Side-chain requirements for a nanobody against a Sphingomonadaceae recombinase

The site on this recombinase posed a problem of mixed chemistry. Its helical portion interleaved hydrophobic residues (V77, I81, L82, I89) with histidines (H78, H85) and charged residues (R84, K86, E88), while nearby loops added V32, N33, I37 and L43. A binder had to cover nonpolar surface without stranding the polar groups within it.

The target sequence, possibly a single domain, was: MPTAAVRRYWDWLPSVCVLCGGEAVIHHIMHVNYQRISKDDWLVAPLCPQHHNMGNDSVHALGGERPFLARHGVDLVHWSILNRHKYEIGR

The starting nanobody was: QVQLQESGGGLVQPGGSLRLSCAASGTDVGINIMGWYRQAPGKERELVASIAIGEPPLYAESVEGRFTISRDNVKNTLYLQMNSLKPEDTAMYYCRDDIYGSWGQGTQVTVSS

Co-folded model of the target and the binder:
């Protein structure tokens, strides 16, 4: 269960898929620098179901953010940290 | 193993300037998203400046126009140039490598008449 602070952050994020602009859910970053990380509610990106876990080109199907970057040209780790900084700076 | 060492803090009068440095090893400041944070007594740590490849630097509203974040990739060092300092800038300043989540020990900045 996310804290109130995390909920406010998720509500602040765009509600559309980083890749395609479709209606999105929250994806938790799985790997940083080739290392699997523990779930971090502050390292997230919005992805539609197709690009999250239901499509063959989804981050889950491709095996993480690095293969997703290679396939689509979108760096979800960079996106998540940049938006956290934007949120932190605007508070 | 990431190591971050801040330096350049001190006591300065209002209107003065300081330049903070963050010498890094085990990480590449030219590639990673880097930030300067500060923590005043009794307050939470806050992000004051951020630098990321391919993006303009970000600044907290309270420091915009006065502080400049930069990096020297040859020295693997992050900088914060602080001009027109005010008493409310008094805090411990920390650099952070946000990819690795590492923090430095901090350097104290005190702005007092």
């Amino acid at each position: 269960m996310p804290t109130a602070a995390v909920r406010r952050y998720w509500d602040w994020l765009p509600s559309v898929c980083v890749l395609c602009g479709g209606e999105a859910v929250i994806h938790h970053i799985m790997h940083v620098n080739y290392q699997r990380i523990s779930k971090d509610d502050w390292l997230v990106a919005p992805l539609c179901p197709q690009h999250h876990n239901m499509g063959n080109d989804s981050v889950h199907a491709l095996g993480g953010e690095r293969p997703f970057l290679a396939r689509h040209g979108v760096d979800l780790v960079h996106w998540s940290i940049l938006n956290r900084h934007k949120y932190e700076i605007g508070r | 193993q990431v190591q971050l060492q801040e330096s350049g803090g001190g006591l300065v009068q209002p209107g003065g300037s300081l330049r903070l440095s963050c010498a890094a090893s085990g990480t590449d400041v030219g590639i990673n998203i880097m930030g300067w944070y500060r923590q005043a007594p009794g307050k939470e740590r806050e992000l004051v400046a951020s630098i990321a490849i391919g993006e303009p630097p970000l600044y907290a509203e309270s420091v915009e126009g006065r502080f400049t974040i930069s990096r020297d990739n040859v020295k693997n060092t992050l900088y914060l140039q602080m001009n027109s300092l005010k008493p409310e800038d008094t805090a411990m300043y920390y650099c952070r490598d946000d990819i690795y989540g590492s923090w430095g020990q901090g350097t104290q900045v005190t702005v007092s008449s």

All structures were modelled, and every gain or loss of binding was judged by computation rather than measured. Numbering is sequential along each chain, not by an antibody scheme. Mutations always refer to the binder, and each design was made from and compared with the current lead, initially the starting nanobody.

1. The first design combined V to L at position 29, M to L at 34 and L to V at 58. V29 had no steady contact, M34 grazed target H85, and L58 lay against target H85 and K86. Per the model, these mutations probably impaired recognition severely. No reliable complex emerged; shortening residue 58 may have removed useful packing.

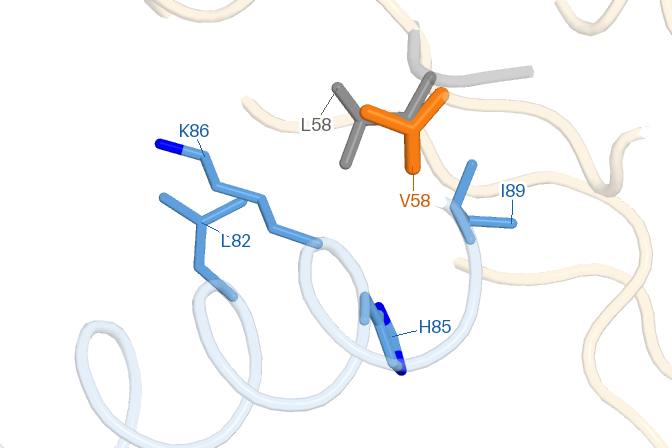
L to V at position 58 near target L82, H85, K86 and I89, with the old side chain gray, the new one orange and target residues blue. The close-ups each come from a single predicted structure, whose polar contacts are dashed; the text follows the consensus of the predictions, so the two can differ.

2. I to F at position 33, L to I at 58 and Y to L at 100 came next. I33 had packed against target H78 and I81, L58 against H85 and K86, and Y100 had hydrogen-bonded to target N33. The mutant looked like a large step backward in predicted binding. It could not be placed confidently, suggesting that hydrophobicity alone was insufficient at these positions.

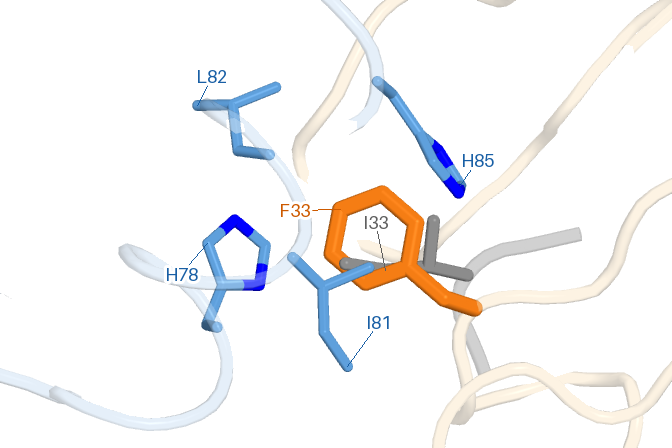
I to F at position 33 near target H78, I81, L82 and H85.

3. I to V at position 33 and Y to Q at 100 accompanied S to Q at 50, where serine had hydrogen-bonded to target H85. Affinity was expected to decrease sharply. The binding mode was unresolved, though glutamine may have been too large for the space beside H85.

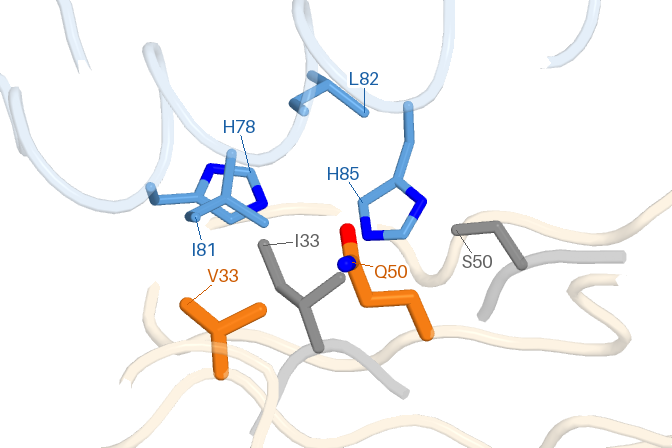
I to V at position 33 and S to Q at 50 near target H78, I81 and H85.

4. In CDR3, the design introduced I to L at position 99, Y to E at 100 and G to Y at 101. I99 had touched target I81 and Y100 target N33, while G101 had no steady partner. With these mutations, predicted binding improved, and this became the current lead. L99 reached target V77 as well as I81, and Y101 hydrogen-bonded to target D40. Together they plausibly outweighed the N33 contact that E100 gave up.

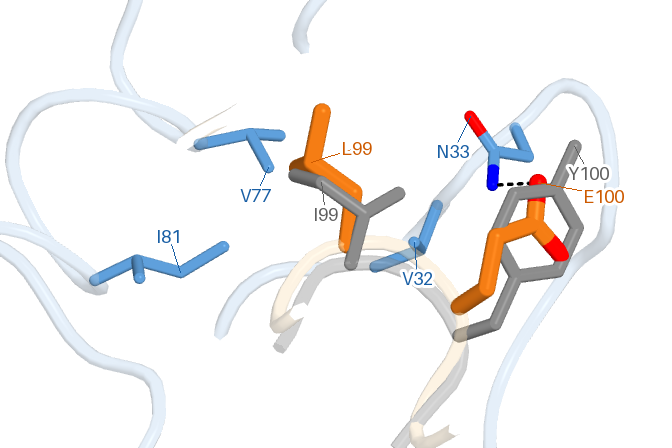
I to L at position 99 and Y to E at 100 near target V32, N33, V77 and I81.

5. A to Y at position 52 joined L to I at 99 and E to D at 100. A52 had skimmed target H78 and L82, L99 had covered V77 and I81, and E100 had no steady contact. In the model, the combination disfavored binding. Y52 packed against H78 and D100 remained unengaged, but I99 lost V77, perhaps because isoleucine branches closer to the backbone.

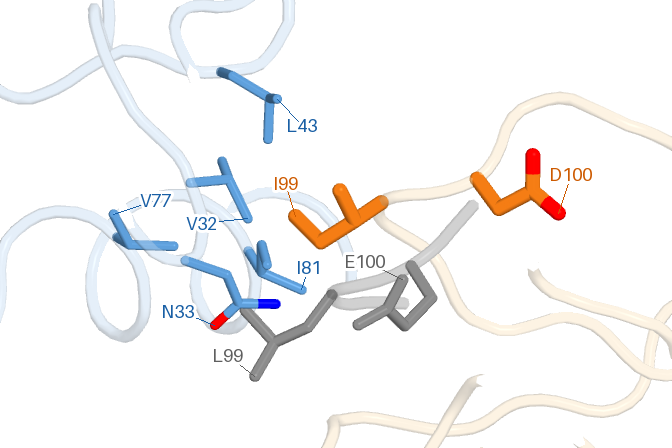
L to I at position 99 and E to D at 100 near target V32, N33, V77 and I81.

6. L to V at position 58, L to I at 99 and E to T at 100 replaced the leucines on target H85 and K86 and on V77 and I81, plus the unengaged glutamate. The model indicated greatly impaired recognition. No credible pose was found. All the replacements were beta-branched, which may have restricted their reach.

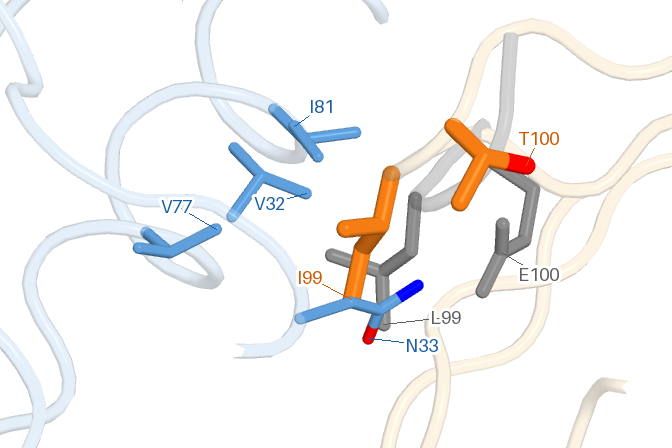
L to I at position 99 and E to T at 100 near target V32, N33, V77 and I81.

7. The mutations were M to R at position 34, Y to R at 59 and Y to W at 101. M34 and Y59 had brushed target H85 and I89, respectively, and Y101 had bonded to target D40. Computationally, the mutant looked like a step backward. Both arginines stayed peripheral, W101 packed against target V32, I37 and L43, and binder D98 lost its packing on H85. Added positive charge near target R84 and K86 may have offset the new nonpolar contact.

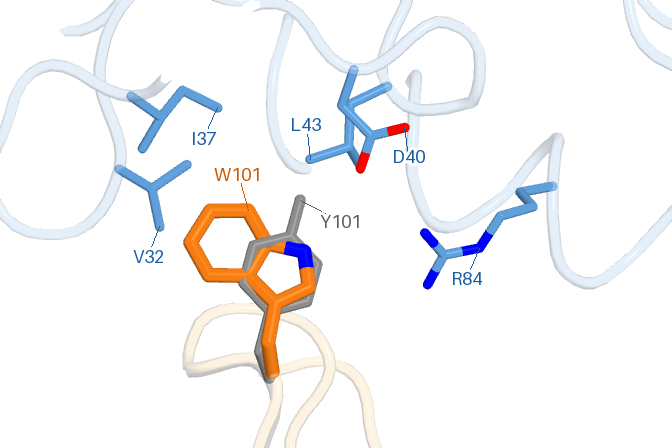
Y to W at position 101 near target V32, I37, D40 and L43.

8. I to R at position 33, L to Y at 58 and L to W at 99 altered residues that had rested on target H78, I81 and L82, on H85 and K86, and on V77 and I81, respectively. Affinity was predicted to fall steeply. No dependable complex formed, possibly because larger side chains crowded the helix or arginine placed charge on nonpolar surface.

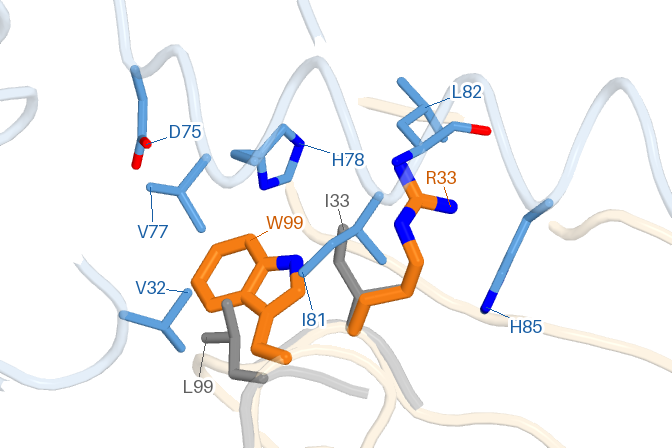
L to W at position 99 and I to R at 33 near target V77, H78, I81 and L82, with the variant overlaid on the earlier pose.

9. L to Q at position 58, L to Y at 99 and Y to N at 101 replaced both interface leucines and the tyrosine bonded to target D40. With these, modelled binding weakened. Y99 kept target V77 and I81 and added packing and a hydrogen bond to H78. However, Q58 retained K86 without H85, and N101 found no partner, losses that apparently outweighed the gain.

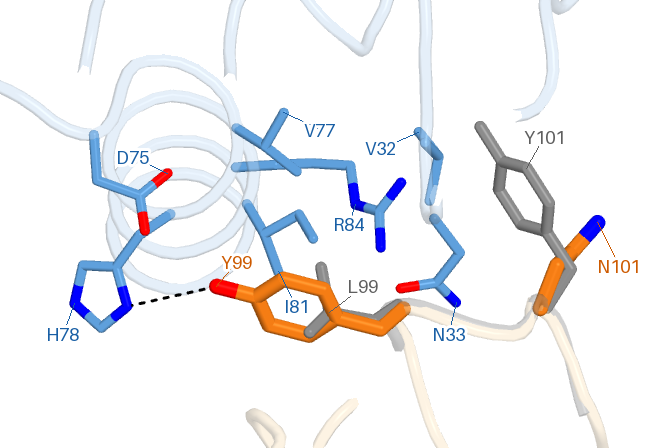
L to Y at position 99 and Y to N at 101 near target V32, V77, H78 and I81.

10. I to D at position 33, Y to H at 59 and Y to Q at 101 changed the residues touching target H78, I81 and L82, grazing I89, and bonding to D40, respectively. The set was computed to disfavor binding strongly. The pose was uncertain, but burying a carboxylate against I81 and L82 would probably be costly.

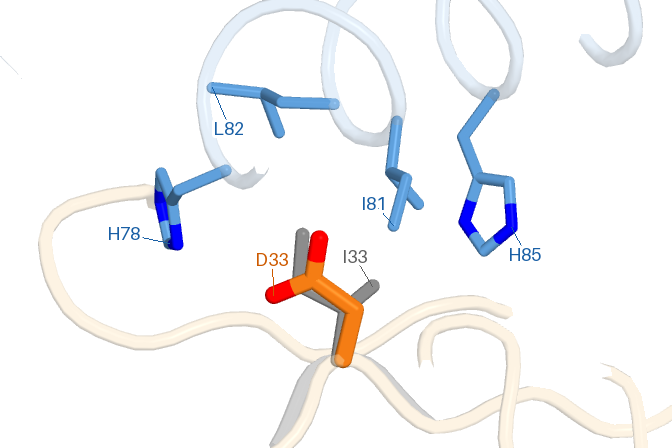
I to D at position 33 near target H78, I81 and L82, with the variant overlaid on the earlier pose.

11. S to N at position 50, L to T at 99 and Y to K at 101 replaced partners of target H85, of V77 and I81, and of D40. According to the model, recognition probably suffered badly. No convincing pose remained. Lysine might have paired with D40, but any such benefit evidently failed to offset the other changes.

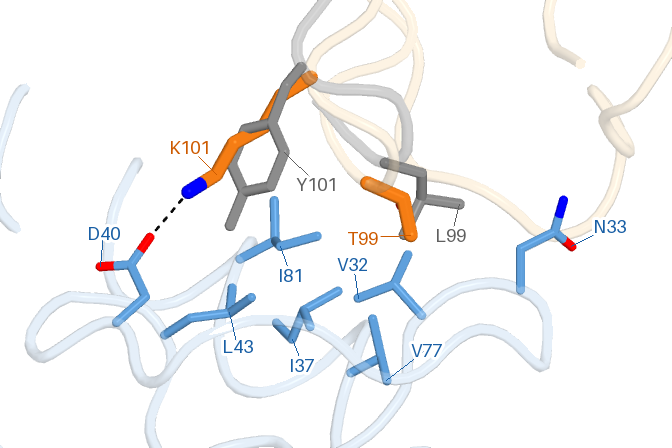
L to T at position 99 and Y to K at 101 near target D40, L43, V77 and I81.

12. I to L at position 33 was combined with R to W at 96 and Y to R at 101. I33 had packed on the target helix, R96 had no steady contact, and Y101 had engaged target D40. This looked like a major setback for predicted binding. Without a trustworthy structure the cause stayed unclear, although a cation at 101 again brought no rescue.

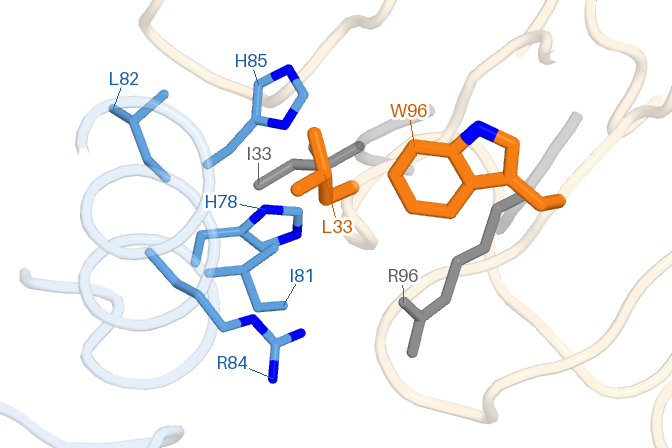
I to L at position 33 and R to W at 96 near target H78, I81, R84 and H85.

13. The next mutations were D to S at position 28, D to E at 98 and Y to F at 101. D28 had no steady contact, and Y101 had bonded to target D40. D98 had packed against target I81 and H85, with a salt bridge to R84 and a hydrogen bond to H85. Affinity was expected to increase, and the design became the current lead. S28 stayed unengaged, E98 preserved the aspartate's interactions, and binder I33 lost target L82. F101 exchanged D40 for packing on target V32 and L43, suggesting that a nonpolar ring suited this loop surface, although its contribution was not isolated.

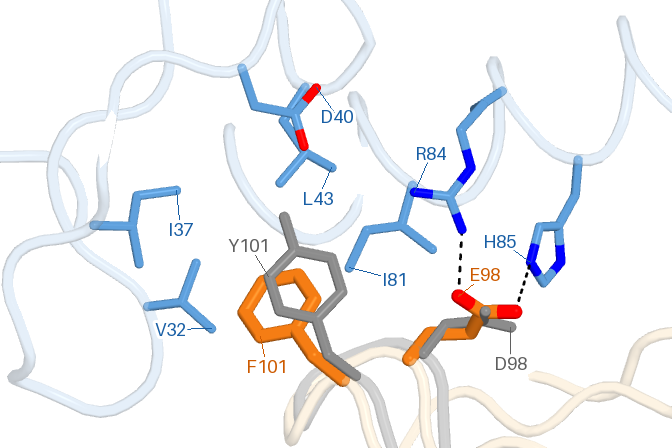
D to E at position 98 and Y to F at 101 near target V32, L43, R84 and H85.

14. I to V at position 33, L to V at 58 and F to E at 101 changed residues lying on target H78 and I81, on H85 and K86, and on V32 and L43. With them, predicted binding weakened greatly. V33 kept its contacts and binder L99 gained H78, but V58 held only target I89. E101 lost the loop packing and approached target D40, where repulsion was likely.

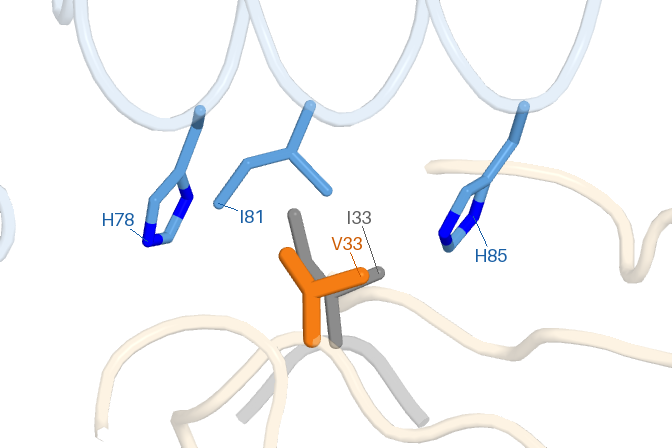
I to V at position 33 near target H78, I81 and H85.

15. I to V at position 33 was now paired with S to G at 50 and A to V at 52. I33 had covered target H78 and I81, S50 had bonded to H85, and A52 had grazed H78. Together the mutations favored binding in the model, giving a new current lead. V33 retained its partners, G50 only brushed H85, V52 packed against target H78 and L82, and binder L99 reached target V32. The serine's hydrogen bond thus seemed dispensable, perhaps repaid by closer nonpolar fit.

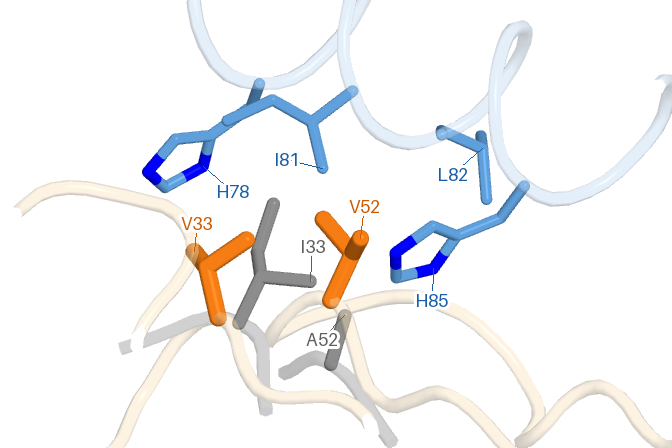
I to V at position 33 and A to V at 52 near target H78, I81, L82 and H85.

16. L to G at position 58, E to D at 100 and F to T at 101 followed. In the current lead, L58 spanned target H85, K86 and I89, E100 hydrogen-bonded to N33, and F101 covered V32 and L43. Per the model, recognition was probably much impaired. No reliable placement survived, consistent with stripping hydrophobic cover from both helix and loops.

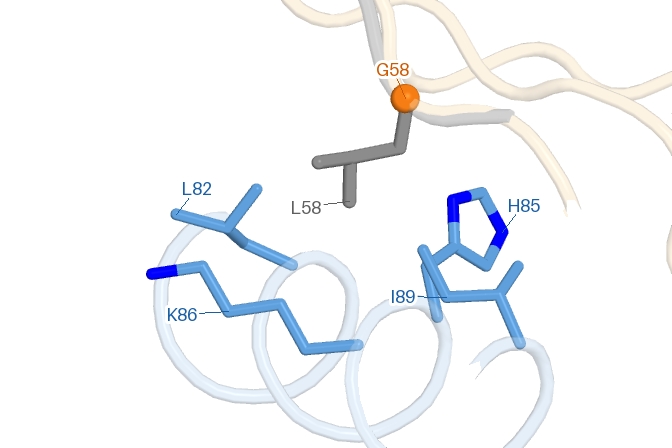
L to G at position 58 near target H85, K86 and I89, with the variant overlaid on the earlier pose.

17. L to N at position 58, Y to N at 59 and F to L at 101 replaced the leucine across target H85, K86 and I89, the tyrosine grazing I89, and the ring on V32 and L43. The mutant looked far poorer in predicted binding. N58 kept only I89, N59 stayed marginal, and L101 made no steady contact, suggesting that leucine lacked the ring's reach.

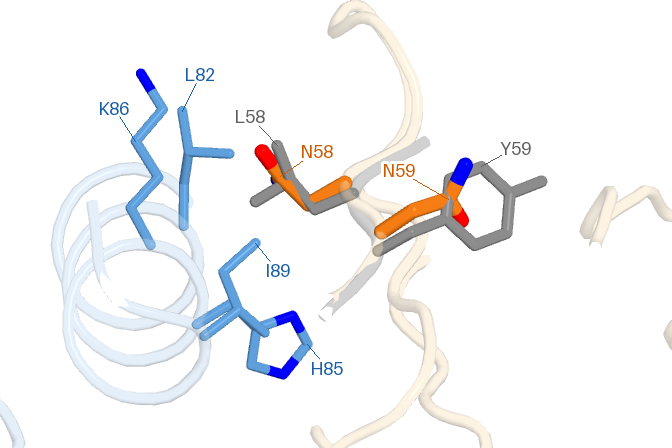
L to N at position 58 and Y to N at 59 near target H85, K86 and I89.

18. G to S at position 50, V to K at 52 and F to H at 101 altered residues beside target H85, on H78 and L82, and on V32 and L43. Affinity was expected to drop substantially. The complex was poorly defined. Since earlier leads had carried S50, the polar replacements on nonpolar patches were the likelier cause.

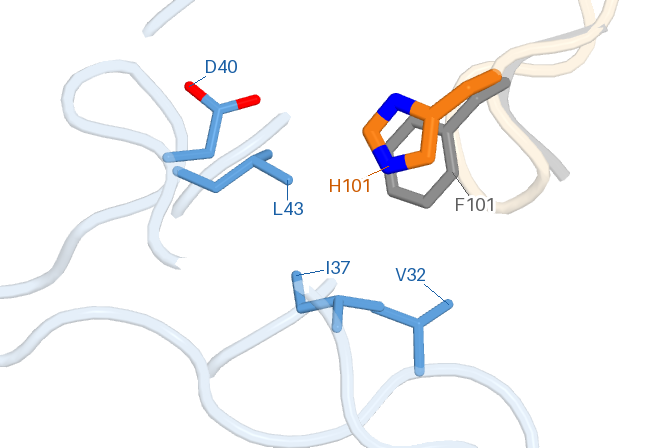
F to H at position 101 near target V32, I37 and L43, with the variant overlaid on the earlier pose.

19. V to P at position 29, G to P at 50 and E to S at 55 changed residues that touched target N33, skimmed H85 and packed against L82, respectively. With these mutations, modelled binding weakened drastically. No confident arrangement emerged; the prolines may have distorted the binder's backbone.

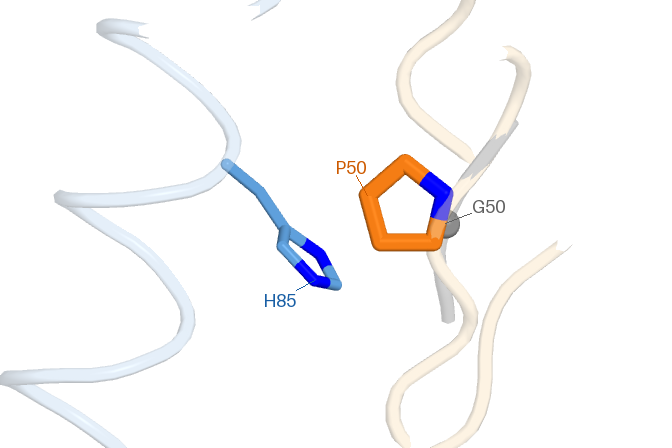
G to P at position 50 near target H85, with the variant overlaid on the earlier pose.

Design 15 was the best overall, carrying forward the mutations of designs 4 and 13. It had a confidently modelled interface and was predicted to bind far better than the starting nanobody.

Its sequence was: QVQLQESGGGLVQPGGSLRLSCAASGTSVGINVMGWYRQAPGKERELVAGIVIGEPPLYAESVEGRFTISRDNVKNTLYLQMNSLKPEDTAMYYCRDELEFSWGQGTQVTVSS

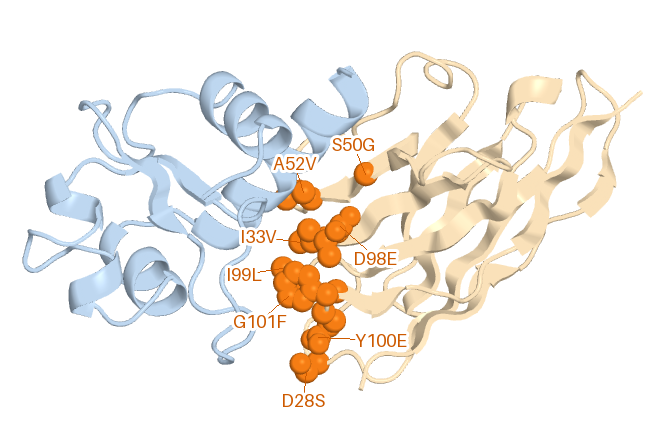
The final complex, with the target pale blue, the binder pale orange and side chains differing from the start as orange spheres.

The predictions favored compact hydrophobic residues along the target helix: V33 on H78 and I81, V52 on H78 and L82, and L58 on H85, K86 and I89. Binder L47, on target H85, E88 and I89, and the acid at 98, paired with target R84 and H85, persisted in every lead. Toward the target loops, they favored F101 on V32 and L43, L99 on V32, and E100 within hydrogen-bonding reach of N33. Position 50 appeared best kept small.

Because mutations came in groups, these preferences remained inferences. The predictions argued against replacing L58, which accompanied a loss every time, and against charge at binder positions 33, 52 or 101, bulky residues at 33, and prolines at 29 or 50. Overall, they favored closely fitted nonpolar side chains around a retained salt bridge.